Editing a minibinder against the bacterial DNA-protecting protein DprA

Target, DprA: MKPSVHTAPAGKGVALDLADERYPAWLRAIPSPPAVLYCDGLVEPRDRQAVAIVGARQATPHGLRTTETLARELSGAGFTIVSGLARGIDAAAHRAALDAGGRTIAVLGCGLDVTYPPEHARLREEIAGCGAVLTEFPAGTQPKPAHFPQRNRIISGLSLGVVVVEAAEDSGSLITARRALEQGREVFAVPGSIDAPLSRGPHGLIKQGAKLVEAVDDIVEELLPQLDMAGMPKRRSVLSKAEALPNLSPEERLLLDQMDREPLHLDDLTERSHLTSAGVAGILLGLELKDVVRQLPGQRYYRLK

Starting binder: MRFDDLTEEDEVFLLLLEQLEELKELVEDNGNPSLEELEEEFIEENPSFKNFEEIQEEWEEFKEKRQ

Predicted complex (target, then binder):
């Protein structure tokens, strides 16, 4: 039987087992990592700098605005936004990251070929195009209640910390927070009025030691030690809204055009540039001070931007 | 955050409560499968459901409000 042209989108994802180099190393390290990760889009090394944002499906307008602000500002600071593609807080977080031009990752409770909730089909495709859509579940798997708490460990496992914006007492978003703690990830919660039912979950988390969040800096400052250990640039993401090249001299531009992520020896750069070795070394020092290239042992250099 | 005082039963309760919230959403999203089919499958997959009267009551209340 020949498949029809209308049955399924071509190029739907890849499957990564635990040995695959593309499998995120920090997810591999959690308790009970998914043995296979199905991916539409791939996790990139920069996604090590990730924050999950989760919360109520029927969020208040205030919760949605708070989510938008936090996700936009975290995206502008260079963080990848992780969530579950659910209604409410999840969708707002994804949308804000996309609108900010950032990366976002959705983790599903069903197969890659199943759209749930149905109205997020377009949002899902936008996420796959700018980040990744991930699931532990094989193609054809329908959403079932048990899949969602299981999926939550991947949301937290991909992230340095989890932000709970709005949640009822004993809601499902609190399970994601518990998984984060078991995995050694930070837990953040957004406070609200003592009279607000959707603040009861976050208040409970705060009483148990979650970091109270009023602004993005409360998240970033808590995560700084982890960023240092991962070798990620400090505060560059907070101070810069985009990875733009600084002002470069004509000679710096010409030399940078000879470089990419692959390290090159000073002698190779000298040959390619038709400059003296002293001239190349001086230009490379300038580029290094501007954080555009980095030196490795053995007089090798590679391009950061 | 500390979870020093959670019993195994407390963890089962919280996980079942999260699953109940997902069940409610699945029911609201579709006419296929029906509420009755989703309920039957959920209870079959979660035999501990019968042990938690609070969850059973919340589910019955949800079903009554859908009329």
């Amino acid at each position: 039987m020949k498949p029809s042209v209308h049955t399924a989108p071509a190029g739907k994802g890849v499957a990564l087992d635990l040995a695959d180099e593309r499998y995120p190393a920090w997810l591999r390290a959690i308790p009970s990592p998914p043995a296979v990760l199905y991916c539409d889009g791939l996790v990139e090394p920069r996604d090590r700098q990730a924050v999950a944002i989760v919360g109520a499906r029927q969020a208040t307008p205030h919760g949605l605005r708070t989510t938008e602000t936090l996700a936009r500002e975290l995206s502008g600071a260079g963080f990848t936004i992780v969530s579950g593609l659910a209604r409410g807080i999840d969708a707002a977080a994804h949308r804000a990251a996309l609108d900010a031009g950032g990366r976002t990752i959705a983790v599903l409770g069903c197969g890659l070929d199943v759209t749930y909730p149905p109205e997020h089909a377009r949002l899902r495709e936008e996420i796959a195009g700018c980040g990744a859509v991930l699931t532990e579940f094989p193609a054809g798997t329908q959403p079932k209640p048990a899949h969602f708490p299981q999926r939550n460990r991947i949301i937290s496992g991909l992230s340095l910390g989890v932000v709970v914006v709005e949640a009822a007492e004993d809601s499902g978003s609190l399970i994601t927070a518990r998984r984060a703690l078991e995995q050694g990830r930070e837990v953040f919660a957004v406070p609200g009025s003592i009279d607000a039912p959707l603040s009861r979950g976050p208040h409970g988390l705060i009483k148990q030691g979650a970091k109270l969040v009023e602004a993005v800096d409360d998240i970033v400052e808590e995560l700084l030690p982890q960023l240092d250990m991962a070798g990620m640039p400090k505060r560059r993401s907070v101070l810069s809204k985009a990875e733009a090249l600084p002002n470069l001299s004509p000679e710096e531009r010409l030399l940078l055009d000879q470089m990419d992520r692959e390290p090159l020896h000073l002698d190779d750069l000298t040959e390619r540039s038709h400059l003296t070795s002293a001239g190349v070394a001086g230009i490379l020092l300038g580029l290094e001070l501007k954080d555009v290239v980095r030196q490795l042992p053995g007089q090798r250099y590679y391009r950061l931007k | 955050m500390r979870f020093d005082d959670l019993t195994e039963e407390d963890e089962v309760f919280l996980l079942l409560l999260e699953q109940l919230e997902e069940l409610k959403e699945l029911v609201e999203d579709n006419g296929n499968p029906s509420l009755e089919e989703l309920e039957e499958e959920f209870i079959e997959e979660n035999p501990s459901f019968k042990n938690f009267e609070e969850i059973q009551e919340e589910w019955e209340e949800f079903k009554e409000k859908r009329q």

All structures and effects on binding described here come from computation, not experiment.

1. What does Glu41Asp do to the starting design, our first reference? The binder's Glu41, in helix 2, forms a salt bridge with the target's Lys144. Result: the predicted effect is neutral, and the reference stays. Aspartate keeps the charge but has a shorter reach, and it makes no lasting contact with the target. The bridge therefore seems to contribute little.

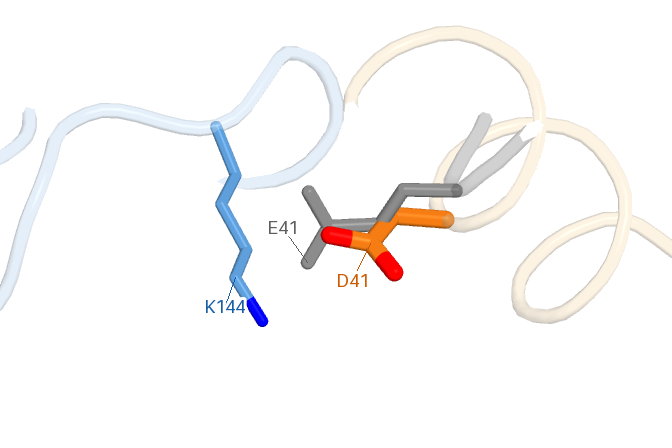
Glu41Asp beside the target's Lys144, with the old side chain in gray, the new one in orange and the target in blue. These views use one predicted model apiece and draw its polar contacts as dashes; the description keeps to bonds found in a majority of the models.

2. How does Phe3Asn fare? Phe3, in the binder's opening loop, rests against the target's Arg178 and Leu181. Result: by the model, this variant is about as likely to bind as the reference, and it is not kept. Asn3 loses Leu181 but still touches Arg178 and adds a hydrogen bond to it, so a polar contact may be making up for a hydrophobic one.

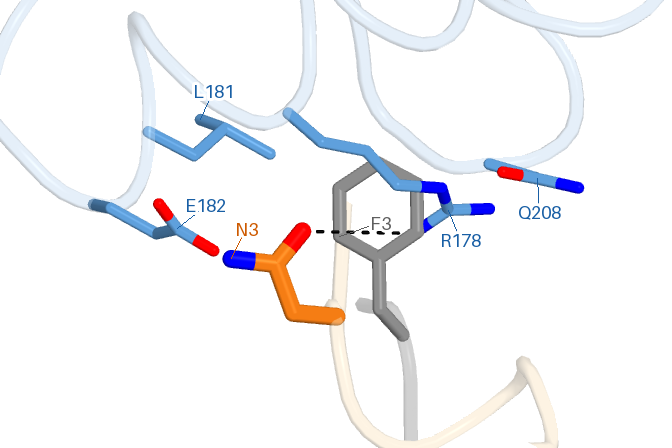
Phe3Asn with the target's Arg178, Leu181, Glu182 and Gln208.

3. What happens when helix 1 takes Leu14Pro, Leu23Thr and Glu25Met together? The binder's Leu14 touches the target's Asp170 and Ile175, its Leu23 touches the target's Pro145, and its Glu25 forms salt bridges with the target's Arg57 and Arg87. Result: the predicted effect is negative, so the edits are dropped. Pro14 retains only Ile175, Thr23 just grazes Pro145, and Met25 lies against Arg57 with no charge to pair. Proline also tends to disrupt helices, so any of these edits could be responsible.

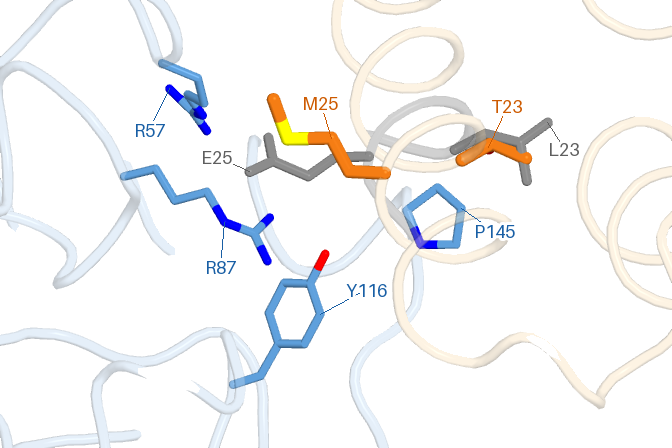
Glu25Met and Leu23Thr with the target's Arg57, Arg87, Tyr116 and Pro145.

4. What comes of Asp4Lys, a charge reversal in the opening loop? The binder's Asp4 has no stable partner on the target. Result: the predicted effect is positive, and this variant becomes the reference. Lys4 makes backbone hydrogen bonds with the target's Arg178 and Gln208. Elsewhere, the binder's Leu14 gains the target's Leu174, while its Glu11 loses a salt bridge to Arg178. Since the new bonds involve backbone, the benefit may come from how the loop settles rather than from charge pairing.

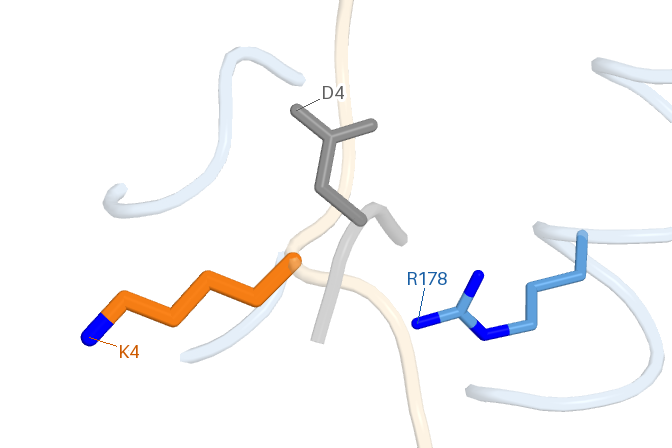
Asp4Lys next to the target's Arg178.

5. Does Leu23Met make a difference? The binder's Leu23 sits in helix 1, against the target's Pro145. Result: the variant is less likely to bind, by the model, and leucine stays. Met23 still meets Pro145, so the local contacts do not explain the loss. Farther away, the binder's Met1 lets go of the target's Val187, Gly209 and Ala210, which may reflect a shift in overall fit.

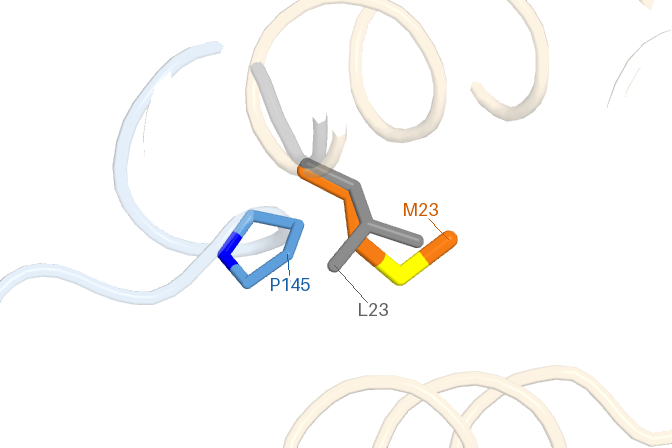
Leu23Met beside the target's Pro145.

6. How does the opening loop respond to the aromatic edits Lys4Trp and Asp5Tyr? The binder's Lys4 has backbone hydrogen bonds with the target's Arg178 and Gln208, and its Asp5 only brushes Arg178. Result: the predicted effect is negative, and the reference holds. Trp4 lies against the target's Leu181, Leu205 and Gln208 but lacks those hydrogen bonds, and Tyr5 finds no lasting partner. The added hydrophobic contact perhaps fails to repay the lost bonds.

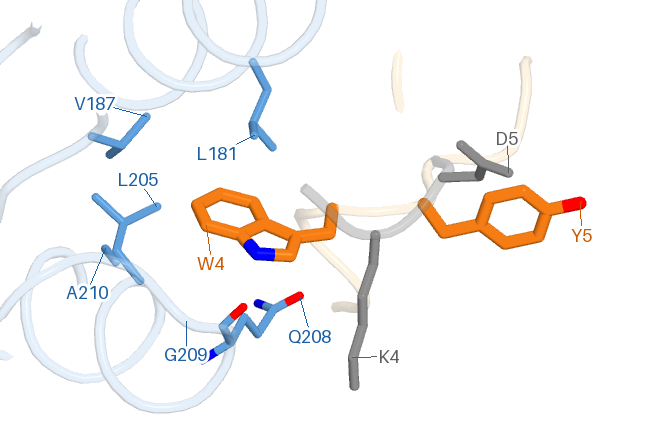
Lys4Trp and Asp5Tyr near the target's Leu181, Leu205 and Gln208, with the old binder laid onto the new pose.

7. What do Leu15Gln, Asp29Glu and Glu41Asp do together? In helix 1, the binder's Leu15 touches the target's Pro149 and Ile175, and its Asp29 pairs with the target's Arg87 and hydrogen-bonds to Tyr116. The binder's Glu41 bridges to the target's Lys144. Result: by the model, binding becomes less likely, and none is kept. Gln15 loses Pro149, and Asp41 loses Lys144. Glu29 keeps its salt bridge and reaches the target's Pro118, but gives up the hydrogen bond. Glu41Asp was neutral alone, so suspicion falls on the helix 1 edits.

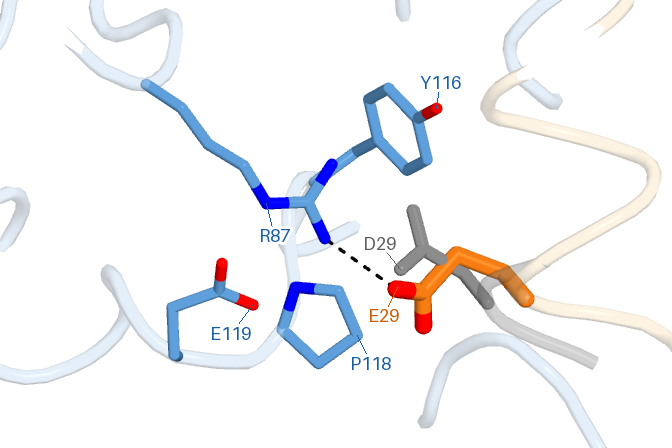
Asp29Glu among the target's Arg87, Tyr116, Pro118 and Glu119.

8. What about Glu22Arg, Asn32Gln and Glu41Pro? The binder's Glu22, in helix 1, pairs with the target's Arg57 and touches Pro145 and Phe148. The binder's loop residue Asn32 has no regular contact, and its Glu41 pairs with the target's Lys144. Result: the predicted effect is strongly negative, and the variant is discarded. The model cannot place the binder reliably, so there are no new contacts to read. Repulsion between Arg22 and the target's Arg57 is plausible, as is proline distorting helix 2.

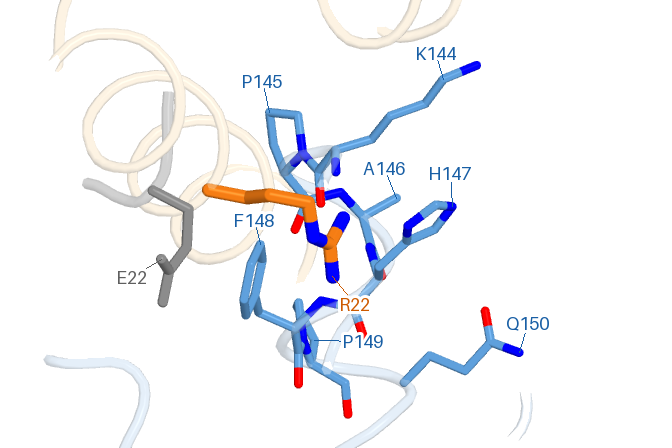
Glu22Arg near the target's Pro145, Phe148 and Pro149, with the variant laid onto the earlier design's pose.

9. Do Leu17Met and Gln19Lys matter? In helix 1, the binder's Leu17 meets the target's Asp170, and its Gln19 lies across the target's Pro145, Ala146 and Pro149. Result: predicted binding is essentially unchanged, and the reference remains. Each new residue keeps its predecessor's partners, suggesting that these positions accept other long side chains.

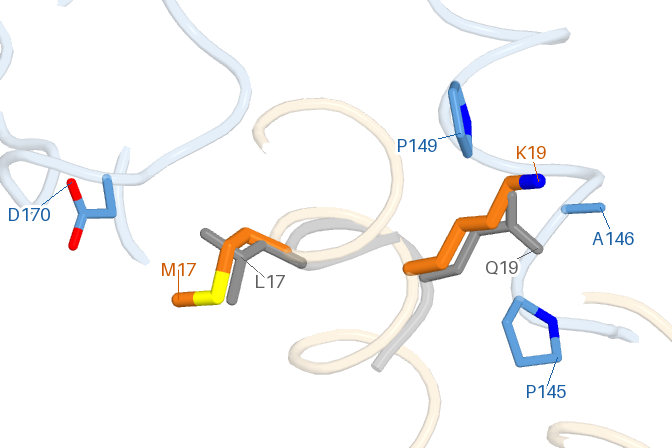
Gln19Lys and Leu17Met with the target's Pro145, Ala146, Pro149 and Asp170.

10. Where do Leu23Tyr and Glu41Ile lead? The binder's Leu23 touches the target's Pro145, and its Glu41 pairs with the target's neighboring Lys144. Result: this variant is far less likely to bind, by the model, and is set aside. No dependable bound arrangement emerges. Losing the bridge at position 41 was tolerated earlier, so the bulky tyrosine is a reasonable suspect, though isoleucine may carry its own cost.

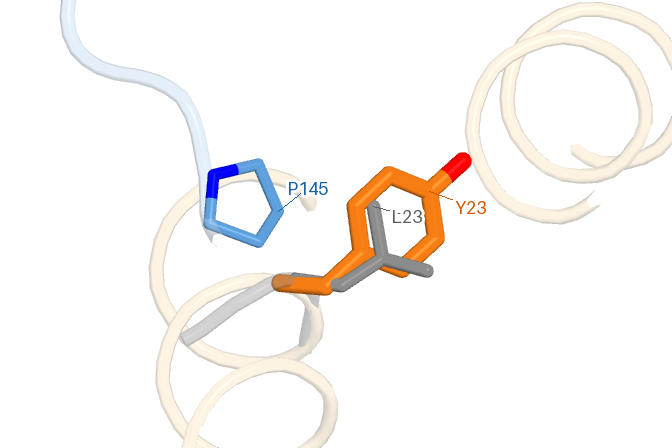
Leu23Tyr beside the target's Pro145.

11. What follows from the amide edits Glu11Gln, Leu23Asn and Glu45Gln? The binder's Glu11, in helix 1, touches the target's Ile175 and pairs with Arg179. The binder's Leu23 meets the target's Pro145, and its Glu45, in helix 2, skims the target's Lys144. Result: a large negative effect is predicted, so the reference stands. The binder's placement is too uncertain to show contacts. Removing the charge at 11 and the hydrophobic side chain at 23 could both contribute.

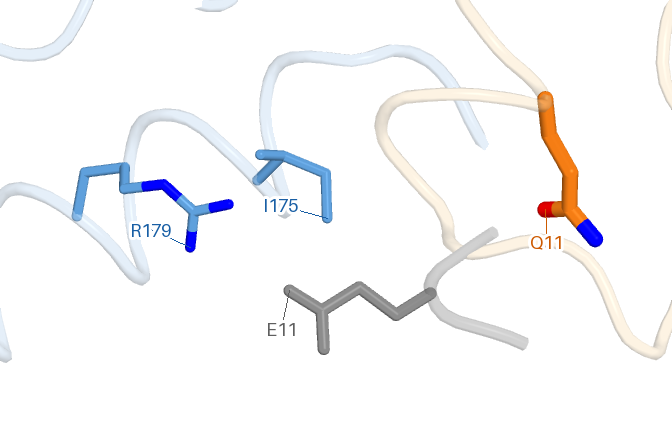
Glu11Gln near the target's Ile175 and Arg179, with the variant laid onto the earlier design's pose.

12. How do Phe3Tyr and Glu22Ile fare as a pair? The binder's Phe3 now touches the target's Ala177, Arg178, Leu181, Leu205 and Gln208. The binder's Glu22 bridges to the target's Arg57 and rests on Pro145 and Phe148. Result: the model finds this variant more likely to bind, and both edits enter the reference. Tyr3 keeps Ala177, Leu181 and Leu205. Ile22 gives up the salt bridge but still touches Arg57, Pro145 and Phe148. A hydrophobic side chain may suit the proline and phenylalanine rings better than an acid does, although neither edit is tested alone.

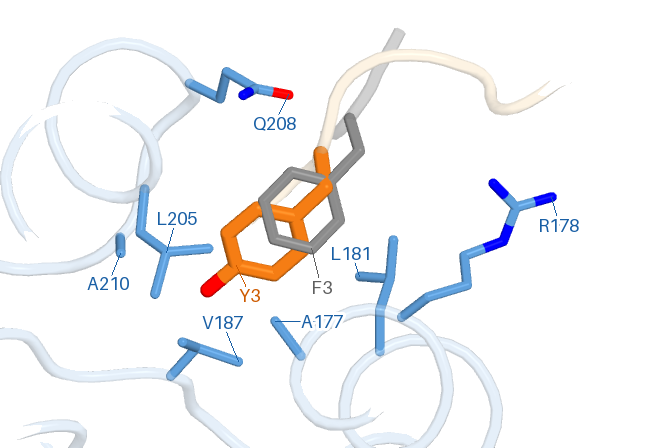
Phe3Tyr among the target's Ala177, Arg178, Leu181, Leu205 and Gln208.

13. What is the effect of Val27Ala? The binder's Val27 lies in helix 1 and makes no sustained contact with the target. Result: the predicted effect is negative, and valine is retained. Ala27 has no target partner either, and the binder even gains a hydrogen bond from Gln19 to the target's Ala146 backbone and a salt bridge from Glu21 to the target's Arg57. The contacts do not explain the loss. Valine may support the binder's own fold.

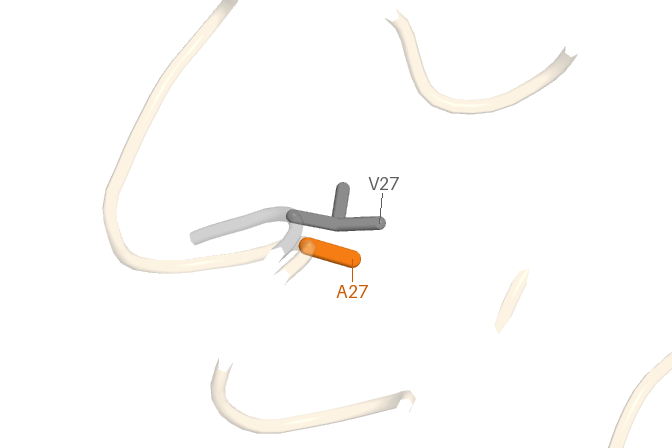
Val27Ala, with no target residue close enough to be drawn.

14. What do Glu11Arg, Glu21Ile and Phe42Met bring? The binder's Glu11 touches the target's Ile175 and pairs with Arg179. The binder's Glu21, also in helix 1, grazes the target's Arg57, and its Phe42, in helix 2, leans on the target's Pro145. Result: binding is much less likely, by the model, and the edits are left behind. The prediction settles on no trustworthy pose. An arginine at 11 may repel the target's Arg179, but the other edits cannot be cleared.

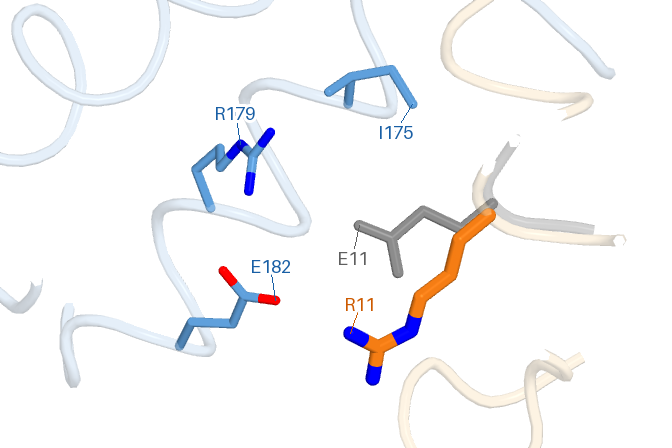
Glu11Arg with the target's Ile175, Arg179 and Glu182.

15. How do the loop edits Arg2Asp, Asn32Tyr and Pro33Gly play out? The binder's Arg2 lightly brushes the target's Leu181 and Gln208, while its Asn32 and Pro33 have no stable target contacts. Result: the predicted effect is positive, and the variant becomes the reference. Tyr32 hydrogen-bonds to the backbone of the target's Thr115 and nestles against Tyr116, Pro118 and Pro143. The binder's Asp2 touches Gln208, its Met1 gains a backbone hydrogen bond to that residue, and its Gly33 stays free. The tyrosine's new foothold is an appealing explanation, perhaps aided by glycine's flexibility, but the credit cannot be divided.

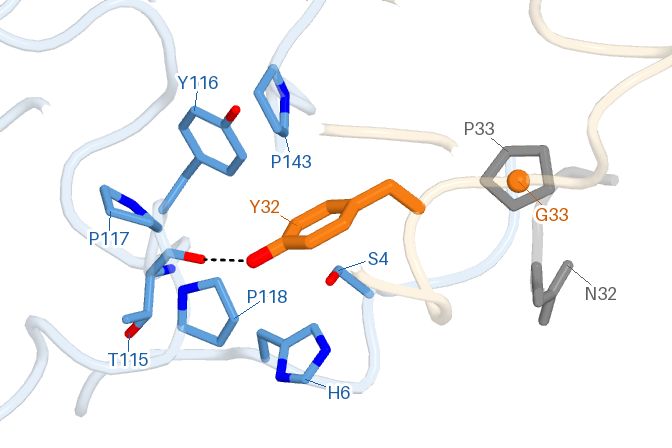
Asn32Tyr and Pro33Gly near the target's Thr115, Tyr116, Pro118 and Pro143, with the old binder laid onto the new pose.

16. What happens with Leu15Ile, Asn51Ser and Phe52Leu? The binder's Leu15 touches the target's Pro149 and Ile175, while its Asn51, in helix 3, and Phe52, in the adjoining loop, have no lasting target partners. Result: the predicted effect is strongly negative, and the reference is unchanged. Ile15 keeps the same partners, and Ser51 and Leu52 gain none, so local contacts offer little explanation. The binder's opening loop does lose some contacts with the target's Gln208 and Ala177. Isoleucine's branching or altered packing within the binder might shift the fit.

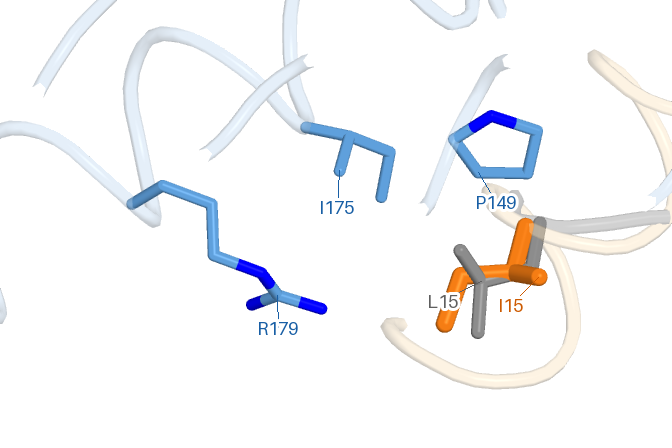
Leu15Ile with the target's Pro149, Ile175 and Arg179.

The best design overall is variant 15, which carries Arg2Asp, Phe3Tyr, Asp4Lys, Glu22Ile, Asn32Tyr and Pro33Gly. By the model, it is far more likely to bind than the starting design, and its interface is predicted with confidence.

Final binder: MDYKDLTEEDEVFLLLLEQLEILKELVEDNGYGSLEELEEEFIEENPSFKNFEEIQEEWEEFKEKRQ

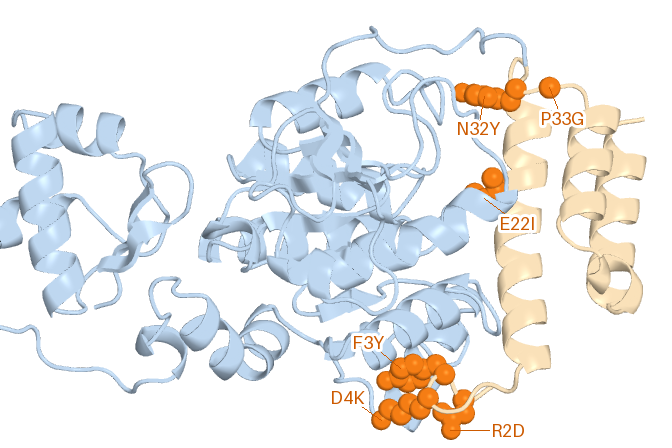
The whole final complex, with the target in pale blue, the binder in pale orange and the side chains that differ from the start as orange spheres.

Against DprA, the predictions favor an interface built along the binder's helix 1. Its hydrophobic Leu14, Leu15, Ile22, Leu23 and Leu26 cover the target's surface around Pro145, Phe148, Pro149 and Ile175, helped by the binder's Phe42. Acidic side chains at binder positions 11, 21, 25 and 29 pair with the target's Arg179, Arg57 and Arg87, and the binder's Glu18 hydrogen-bonds to the target's Asn152.

The favored design also holds on beyond each end of that helix. The opening loop puts Tyr3 against the target's Ala177 and Leu205 and makes backbone hydrogen bonds with Gln208, with lysine the preferred residue tried at binder position 4. At the other end, the binder's Tyr32 offers a ring and a hydrogen bond to the target's patch around Tyr116.

The predictions tolerate some change at binder positions 3, 17, 19 and 41, but argue against replacing the binder's Leu23 or shrinking its Val27. With less certainty, because these edits come in groups, they also disfavor proline in the helices, arginine at 11 or 22, aromatic residues at 4 and 5, and replacing Leu15.